Mutations in an antibody Fv against an Enterobacterales periplasmic protein

The target was a periplasmic protein from Enterobacterales: MKFPTIVLGLSSFIFSGMTLAAETTMQPEAITSALNLNKEQKSELIKLHASAEQCMNNIDAGKYQPKLFLEMIKKGQVDDAVFTQQITIQNELHTQAAHCRITYYTSISNMLTKAQKQKLLEMYQKGQ

The starting Fv, numbered sequentially along each chain (H: heavy, L: light; target residues unprefixed), was: VH: QITLKESGPTLVKPTQTLTLTCTVSGFKVAFWAMHWIRQPPGKALEWLGVILMLDQVAYNAAFMSRLTITKDNSKNQVVLTMNNMDPVDTATYYCARAAFGSLLIANWGQGTLVTVSS VL: DIQMTQSPSSLSASVGDRVTITCKASQDISNALAWYQQKPGKAPKLLIYDAKILRTGVPDRFSGSGYGTDFTFTISSLQPEDIATYFCQQDYSLPFTFGQGTKLEIK

Predicted starting complex, target first:
Amino acid sequence: MKFPTIVLGLSSFIFSGMTLAAETTMQPEAITSALNLNKEQKSELIKLHASAEQCMNNIDAGKYQPKLFLEMIKKGQVDDAVFTQQITIQNELHTQAAHCRITYYTSISNMLTKAQKQKLLEMYQKGQ
Amino acid sequence: QITLKESGPTLVKPTQTLTLTCTVSGFKVAFWAMHWIRQPPGKALEWLGVILMLDQVAYNAAFMSRLTITKDNSKNQVVLTMNNMDPVDTATYYCARAAFGSLLIANWGQGTLVTVSS
Amino acid sequence: DIQMTQSPSSLSASVGDRVTITCKASQDISNALAWYQQKPGKAPKLLIYDAKILRTGVPDRFSGSGYGTDFTFTISSLQPEDIATYFCQQDYSLPFTFGQGTKLEIK
Repeated sequence: MKFPTIVLGLSSFIFSGMTLAAETTMQPEAITSALNLNKEQKSELIKLHASAEQCMNNIDAGKYQPKLFLEMIKKGQVDDAVFTQQITIQNELHTQAAHCRITYYTSISNMLTKAQKQKLLEMYQKGQ
Repeated sequence: QITLKESGPTLVKPTQTLTLTCTVSGFKVAFWAMHWIRQPPGKALEWLGVILMLDQVAYNAAFMSRLTITKDNSKNQVVLTMNNMDPVDTATYYCARAAFGSLLIANWGQGTLVTVSS
Repeated sequence: DIQMTQSPSSLSASVGDRVTITCKASQDISNALAWYQQKPGKAPKLLIYDAKILRTGVPDRFSGSGYGTDFTFTISSLQPEDIATYFCQQDYSLPFTFGQGTKLEIK
């Protein structure tokens, strides 16, 4: 919490795994409207979105035990093995969630025309 | 089908701590942003806070000193704890799920009325 | 905090009428505005986000417009099942804030 964010710079969102608006995922209705998707593309987008939600729901967070950090604070003592294990689990969960998100976008790209894909790229860059 | 249900006491005395539980089905809370919102009788809705993936939280500054939001991933629940309740905290309390990968408030529970009185 | 001023506070209209509700933000919120419908005794329902994007499954008689500070919600032809309270919400910055709502009744 007291770590200097200055050391990480602007692009630190990639390093820190930012979870705020910088990671905002476009919803199917906004994509449909902005890209003028036809009926077949809209139907496929609904399926891709459902697959993305299932991707998230398949991630197993059962090993993540944030209360263990609270116990270290209560004791005034860091357990380095538990700390390292929990940070590794946290990073794995962020990676899996990010993979669900990029899979959603790449699958969408595969069903688009060249012009629609260019527009999607512009939207993604502006919403980062 | 996504469902969210708030549960907890309907009557709390002033100075007591309120604990509300949001139990969900159709998704796993661990990876979804979950909001708490309340509505005092006859007044606008008030956003209380959100809990994100890996228990990151953001609270409305007006409530931050009294408010704790946590997840229990094993029970698929989100818990609101609000200390030092006052009659002005009488409201219907809602939990809600955000849309995929965003903070857009998309799916709401039915709400639970909490009355704070002597 | 961004204050959302909604008007009117209540509205009475006949089936088939065009209904318009406005929402004004105390500062520029770009398109970061959502509209919700809440029927008596029920959970709020998201109708519109990003000022004008209709949520899947919401009838197309509902629409939204606006950018910056002035936003409009429209029901093109009022139906009996549209009896509800409608409210706007900005999601531009935390804390998220809501309009006070418009109670819509059928004459």

All structures and binding effects described here were computed, not measured.

1. L:Ala32Ser was predicted to be inconsequential and was not kept. The CDR-L1 alanine had no stable contact with the target, and serine only grazed Lys2. H:Leu103 picked up Leu20, to no evident benefit.

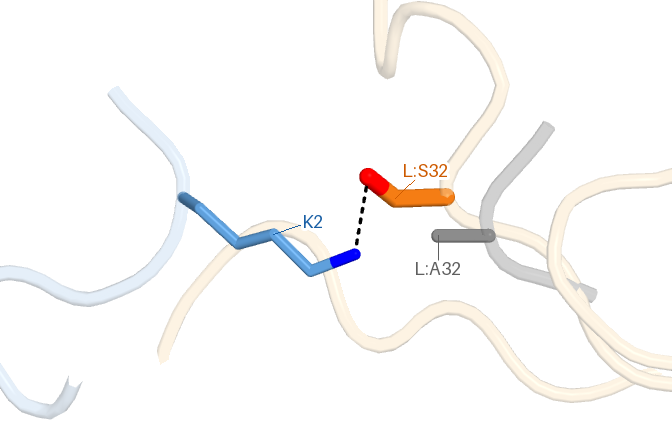
L:Ala32Ser near Lys2, with the old side chain gray, the new one orange and target residues blue. In every panel, a dashed line is a polar contact in that particular model; the text follows the consensus of the predictions, so the two can differ.

2. The predicted affinity of H:Phe100Asn fell far behind that of the starting design. The CDR-H3 phenylalanine had packed against Thr25, His49, Ala52, Met56 and Tyr104, its backbone hydrogen-bonded to Gln27. The mutant could not be placed reliably, probably because a small polar amide cannot fill that largely hydrophobic site.

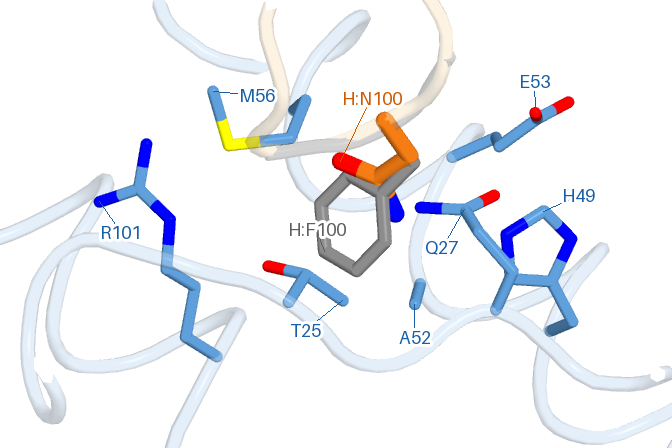
H:Phe100Asn among Thr25, Gln27, His49, Ala52 and Met56.

3. Modelled binding after H:Ala99Asp was weaker, so alanine stayed. This CDR-H3 residue had only brushed Gln27, yet aspartate left the binding geometry uncertain. A larger, charged group may be hard to accommodate beside H:Phe100.

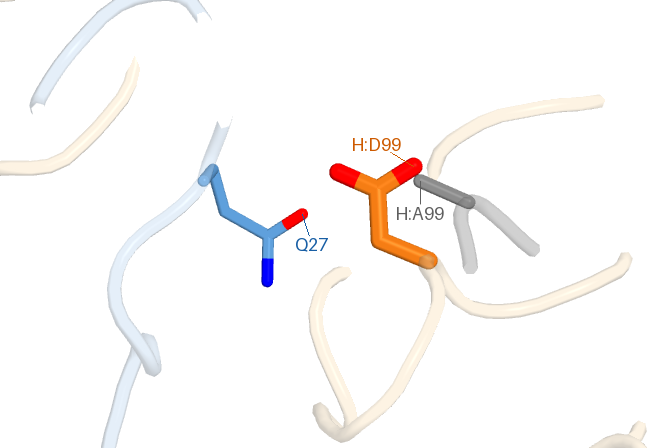
H:Ala99Asp beside Gln27.

4. H:Met53Glu was predicted to be beneficial and became the best design so far. In CDR-H2, methionine had rested on His94 and Ala97; glutamate instead lay lightly against Leu8, Gly9, Leu10, Ser11 and Arg101, whose positive charge may have suited it. H:Leu52 gained Ile14, H:Gln56 gained Phe15 and H:Phe31 traded Ala61 for Ala97, while H:Leu54 lost its backbone hydrogen bond to Tyr64.

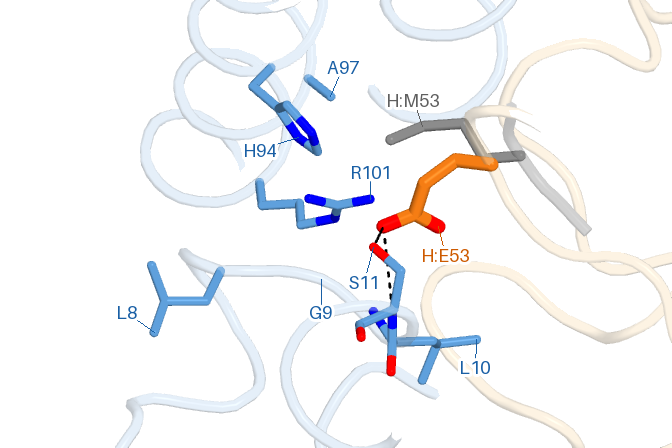
H:Met53Glu with Leu8 to Ser11, His94, Ala97 and Arg101.

5. In computed affinity, H:Leu54Ile came out behind the best design so far. The CDR-H2 leucine had packed against Gln90, whereas isoleucine met Tyr64 and His94. Both are equally greasy, so the cost plausibly came from branching closer to the backbone.

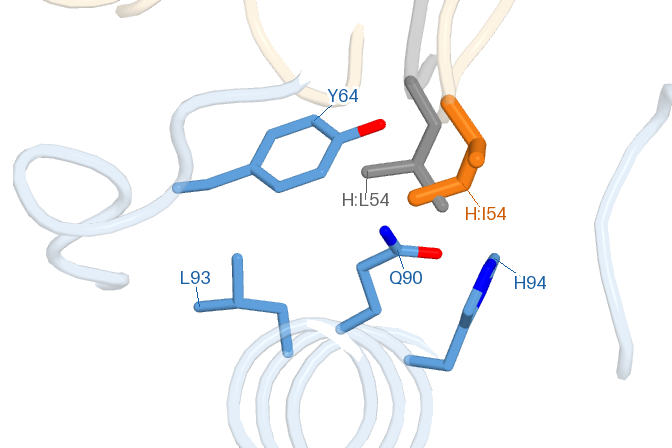
H:Leu54Ile among Tyr64, Gln90, Leu93 and His94.

6. Binding after H:Ser102Asp was predicted to be far weaker. The CDR-H3 serine had hydrogen-bonded to the Glu23 backbone; aspartate lay against Thr24 instead. The Fv shifted, gaining CDR-H3 contacts with Phe3, Thr25 and Gln27 but losing CDR-H2 packing on Leu10, Ile14 and Phe15. A carboxylate apparently could not stand in for the small hydroxyl.

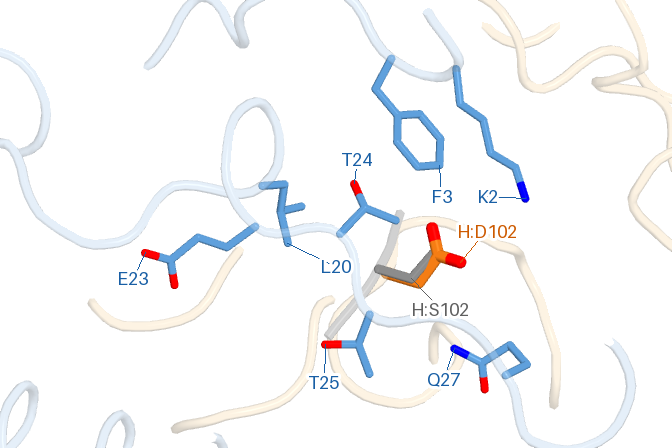
H:Ser102Asp with Phe3, Glu23, Thr24, Thr25 and Gln27.

7. L:Tyr49Ser was computed to be severely detrimental. This framework tyrosine had covered Thr24, Gln27, Glu29 and Ala30, hydrogen-bonding to Glu29 and the Ala30 backbone. Serine made no lasting contact, presumably because its hydroxyl fell short without the ring. The Fv moved, and although H:Asp55 reached Pro66, CDR-H2 lost packing against Leu10, Ile14 and Gln90.

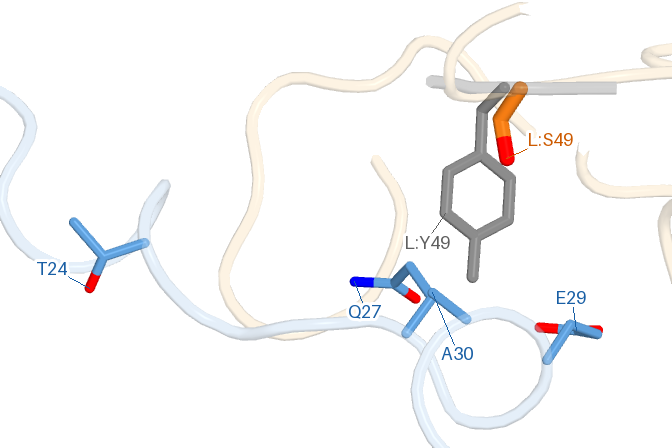
L:Tyr49Ser with Thr24, Gln27, Glu29 and Ala30.

8. The expected affinity of L:Ser93Leu came out about even with the best design so far, and serine was retained. It had skimmed Thr19 and Leu20 from CDR-L3, and leucine found no consistent partner. H:Gln56 let go of Phe15 and H:Leu103 of Ala22, with little apparent cost.

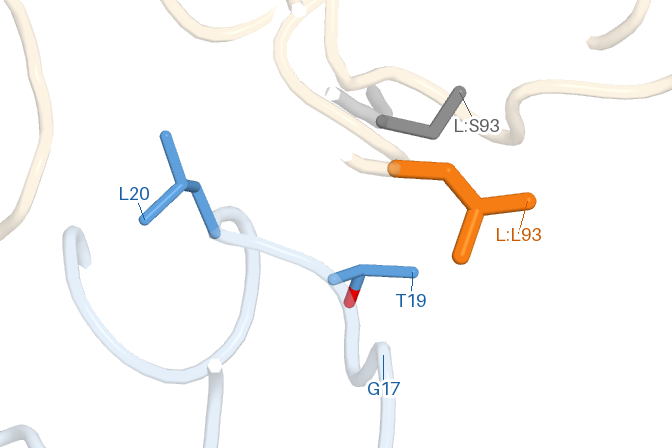
L:Ser93Leu near Gly17, Thr19 and Leu20.

9. Predicted binding after H:Glu53Trp was weaker. Tryptophan gave up the light contacts with Leu8 to Ser11 and Arg101 and settled on His94 and Ala97, as methionine had. The Fv shifted, gaining contacts with Gln27, Asn57 and Ala61 while losing others, including Ile14 and Gln90. Hydrophobic bulk here seemed less useful than the acid.

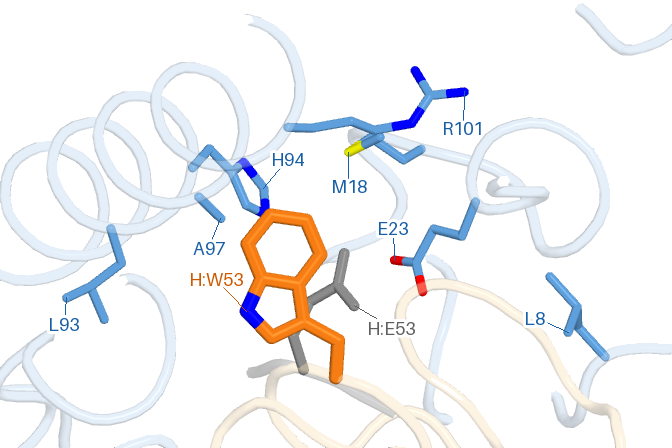
H:Glu53Trp with Leu8, His94, Ala97 and Arg101.

10. The computed verdict on H:Asp55Glu was unfavorable. Both acids sat at the edge of Tyr64 and Pro66, so their own contacts did not explain it. The neighboring H:Leu54 lost Gln90, suggesting that the extra methylene disturbed how CDR-H2 sat.

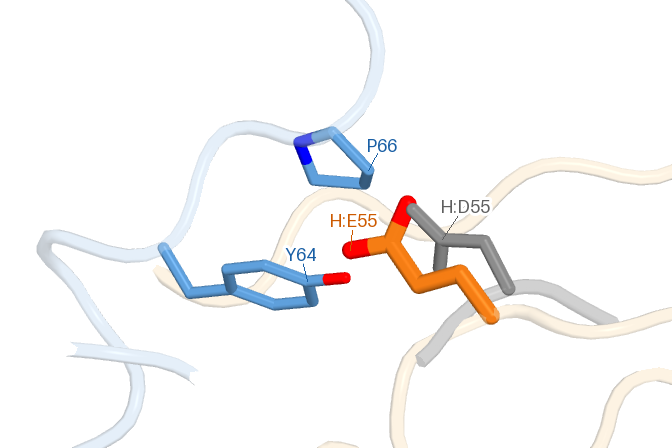
H:Asp55Glu beside Tyr64 and Pro66.

11. In modelled affinity, H:Leu52Tyr was roughly level with the best design so far and was not adopted. The CDR-H2 leucine had contacted Leu10, Ser11 and Ile14; tyrosine reached Phe3 and Met18. L:Leu94 also gained Phe3, while contacts with Phe15 and Ala22 lapsed. It looked like an even exchange of nonpolar surfaces.

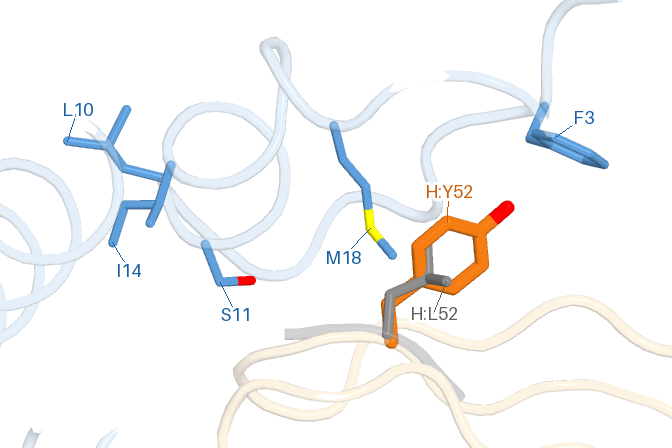
H:Leu52Tyr with Phe3, Leu10, Ser11, Ile14 and Met18.

12. Binding after H:Ser102Trp was expected to be much weaker. The hydrogen bond to the Glu23 backbone gave way to packing against Met1 and Phe3, and the displaced Fv lost CDR-H2 contacts with Leu10, Ile14 and Phe15. Taken with the aspartate mutant, this suggested a need for a small hydrogen-bond donor.

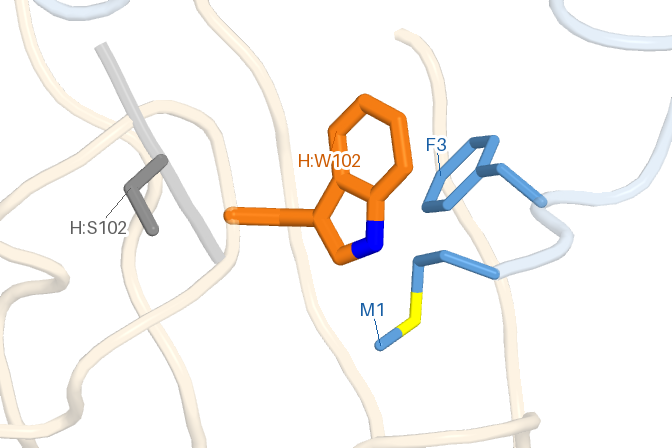
H:Ser102Trp near Met1 and Phe3, with the old binder laid onto the new pose.

13. H:Glu53His was predicted to be highly detrimental. Glutamate had bordered Leu8 to Ser11 and Arg101, but histidine gave no dependable arrangement to inspect. Of the four residues tried here, only glutamate carried a negative charge, which may account for its advantage.

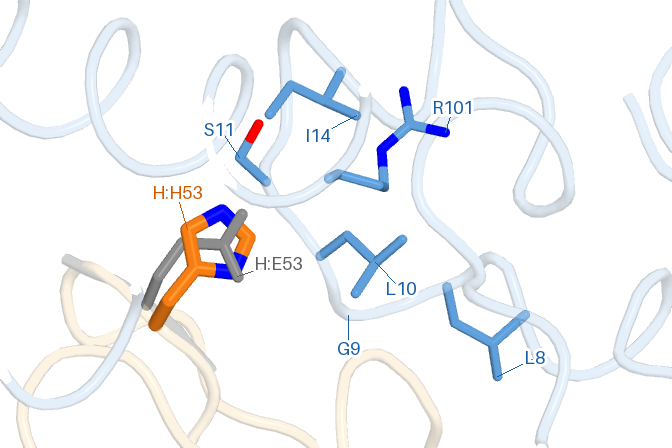
H:Glu53His with Leu8 to Ser11, Ile14 and Arg101.

14. The predicted affinity of H:Phe31Met came out ahead, making this mutant the best design so far. The CDR-H1 phenylalanine had touched Met56, Ile59, Leu93 and Ala97; methionine kept Ile59 and Leu93, while H:Trp32 took up Met56. The H:Gln56 contact with Phe15 and the L:Arg55 salt bridge to Glu29 disappeared. The contacts alone did not explain the gain, though a flexible chain may have fitted better than a rigid ring.

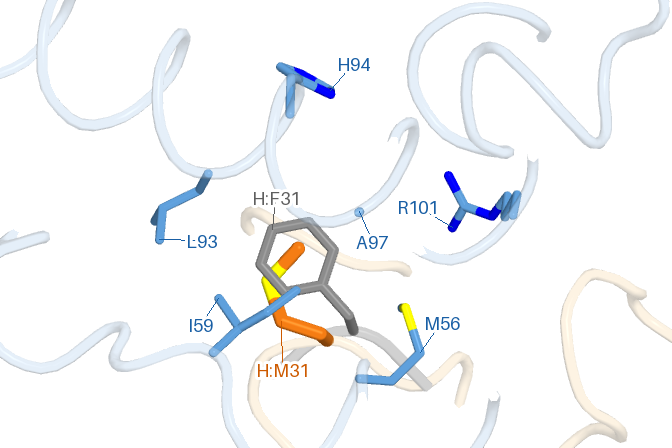
H:Phe31Met among Met56, Ile59, Leu93 and Ala97.

15. Computed binding after H:Leu103Phe was about the same, so leucine remained. It had lain against Leu10 and Ala22 from CDR-H3, whereas phenylalanine spanned Leu10, Phe13, Ile14 and Leu20. Leu20 also gained a backbone hydrogen bond with L:Tyr92 and packing from L:Phe96. The broader contact brought no clear advantage.

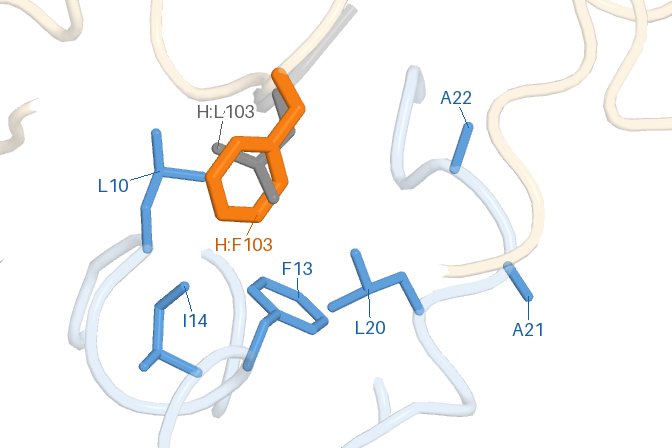
H:Leu103Phe with Leu10, Phe13, Ile14, Leu20 and Ala22.

16. L:Ala32Lys was predicted to be beneficial and was kept. Where alanine had made no persistent contact, lysine hydrogen-bonded to the Ala22 backbone, and L:Leu94 gained packing against Leu20. Since serine had changed little here, the likely advantage was a donor long enough to reach the target's main chain.

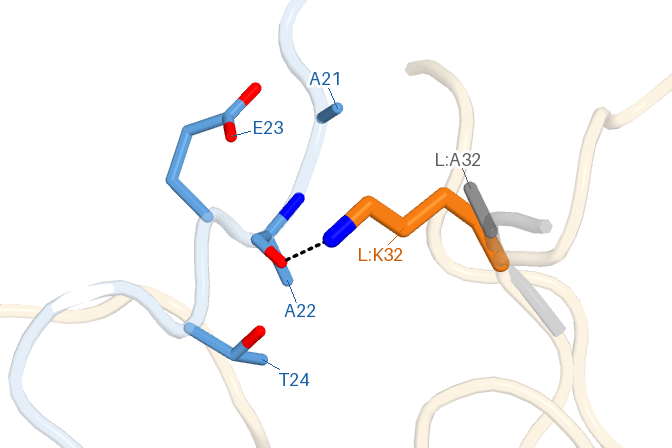
L:Ala32Lys with Ala21, Ala22, Glu23 and Thr24.

The best design overall carried H:Phe31Met, H:Met53Glu and L:Ala32Lys, and was predicted to bind far better than the start, with a confidently modelled interface: VH: QITLKESGPTLVKPTQTLTLTCTVSGFKVAMWAMHWIRQPPGKALEWLGVILELDQVAYNAAFMSRLTITKDNSKNQVVLTMNNMDPVDTATYYCARAAFGSLLIANWGQGTLVTVSS VL: DIQMTQSPSSLSASVGDRVTITCKASQDISNKLAWYQQKPGKAPKLLIYDAKILRTGVPDRFSGSGYGTDFTFTISSLQPEDIATYFCQQDYSLPFTFGQGTKLEIK

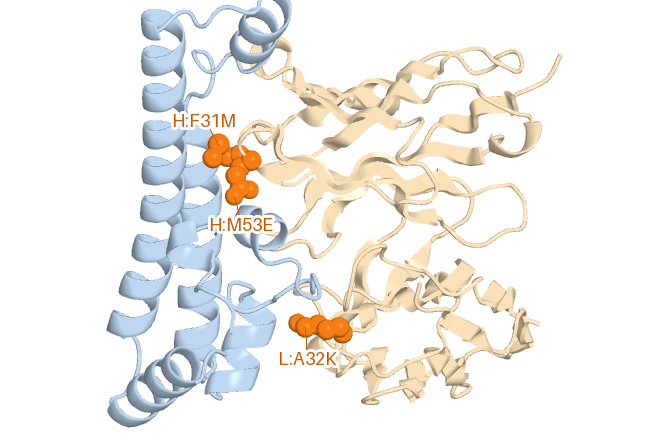
The final complex, with the target pale blue, the binder pale orange and side chains that differ from the start as orange spheres.

Against this target, the predictions favored two aromatic anchors: H:Phe100 against His49, Ala52, Met56 and Tyr104, and L:Tyr49 across Gln27, Glu29 and Ala30. They also favored hydrogen bonds to the target's backbone, from a small hydroxyl at H:102 to Glu23, a long lysine at L:32 to Ala22, and a glutamate at H:53, which bonded to Leu10 in the final model. Around Leu93, they preferred methionine to phenylalanine at H:31 and leucine to isoleucine at H:54. H:Trp32 and H:Arg97 engaged the target's Glu53, and L:Thr56 its Glu29, but these were never varied.

The predictions argued against shrinking either anchor to a small polar residue, putting an acid or a bulky ring at H:102, placing a ring at H:53, introducing aspartate at H:99 or lengthening H:Asp55. Larger side chains at H:52, H:103 and L:93 were tolerated but offered no predicted gain.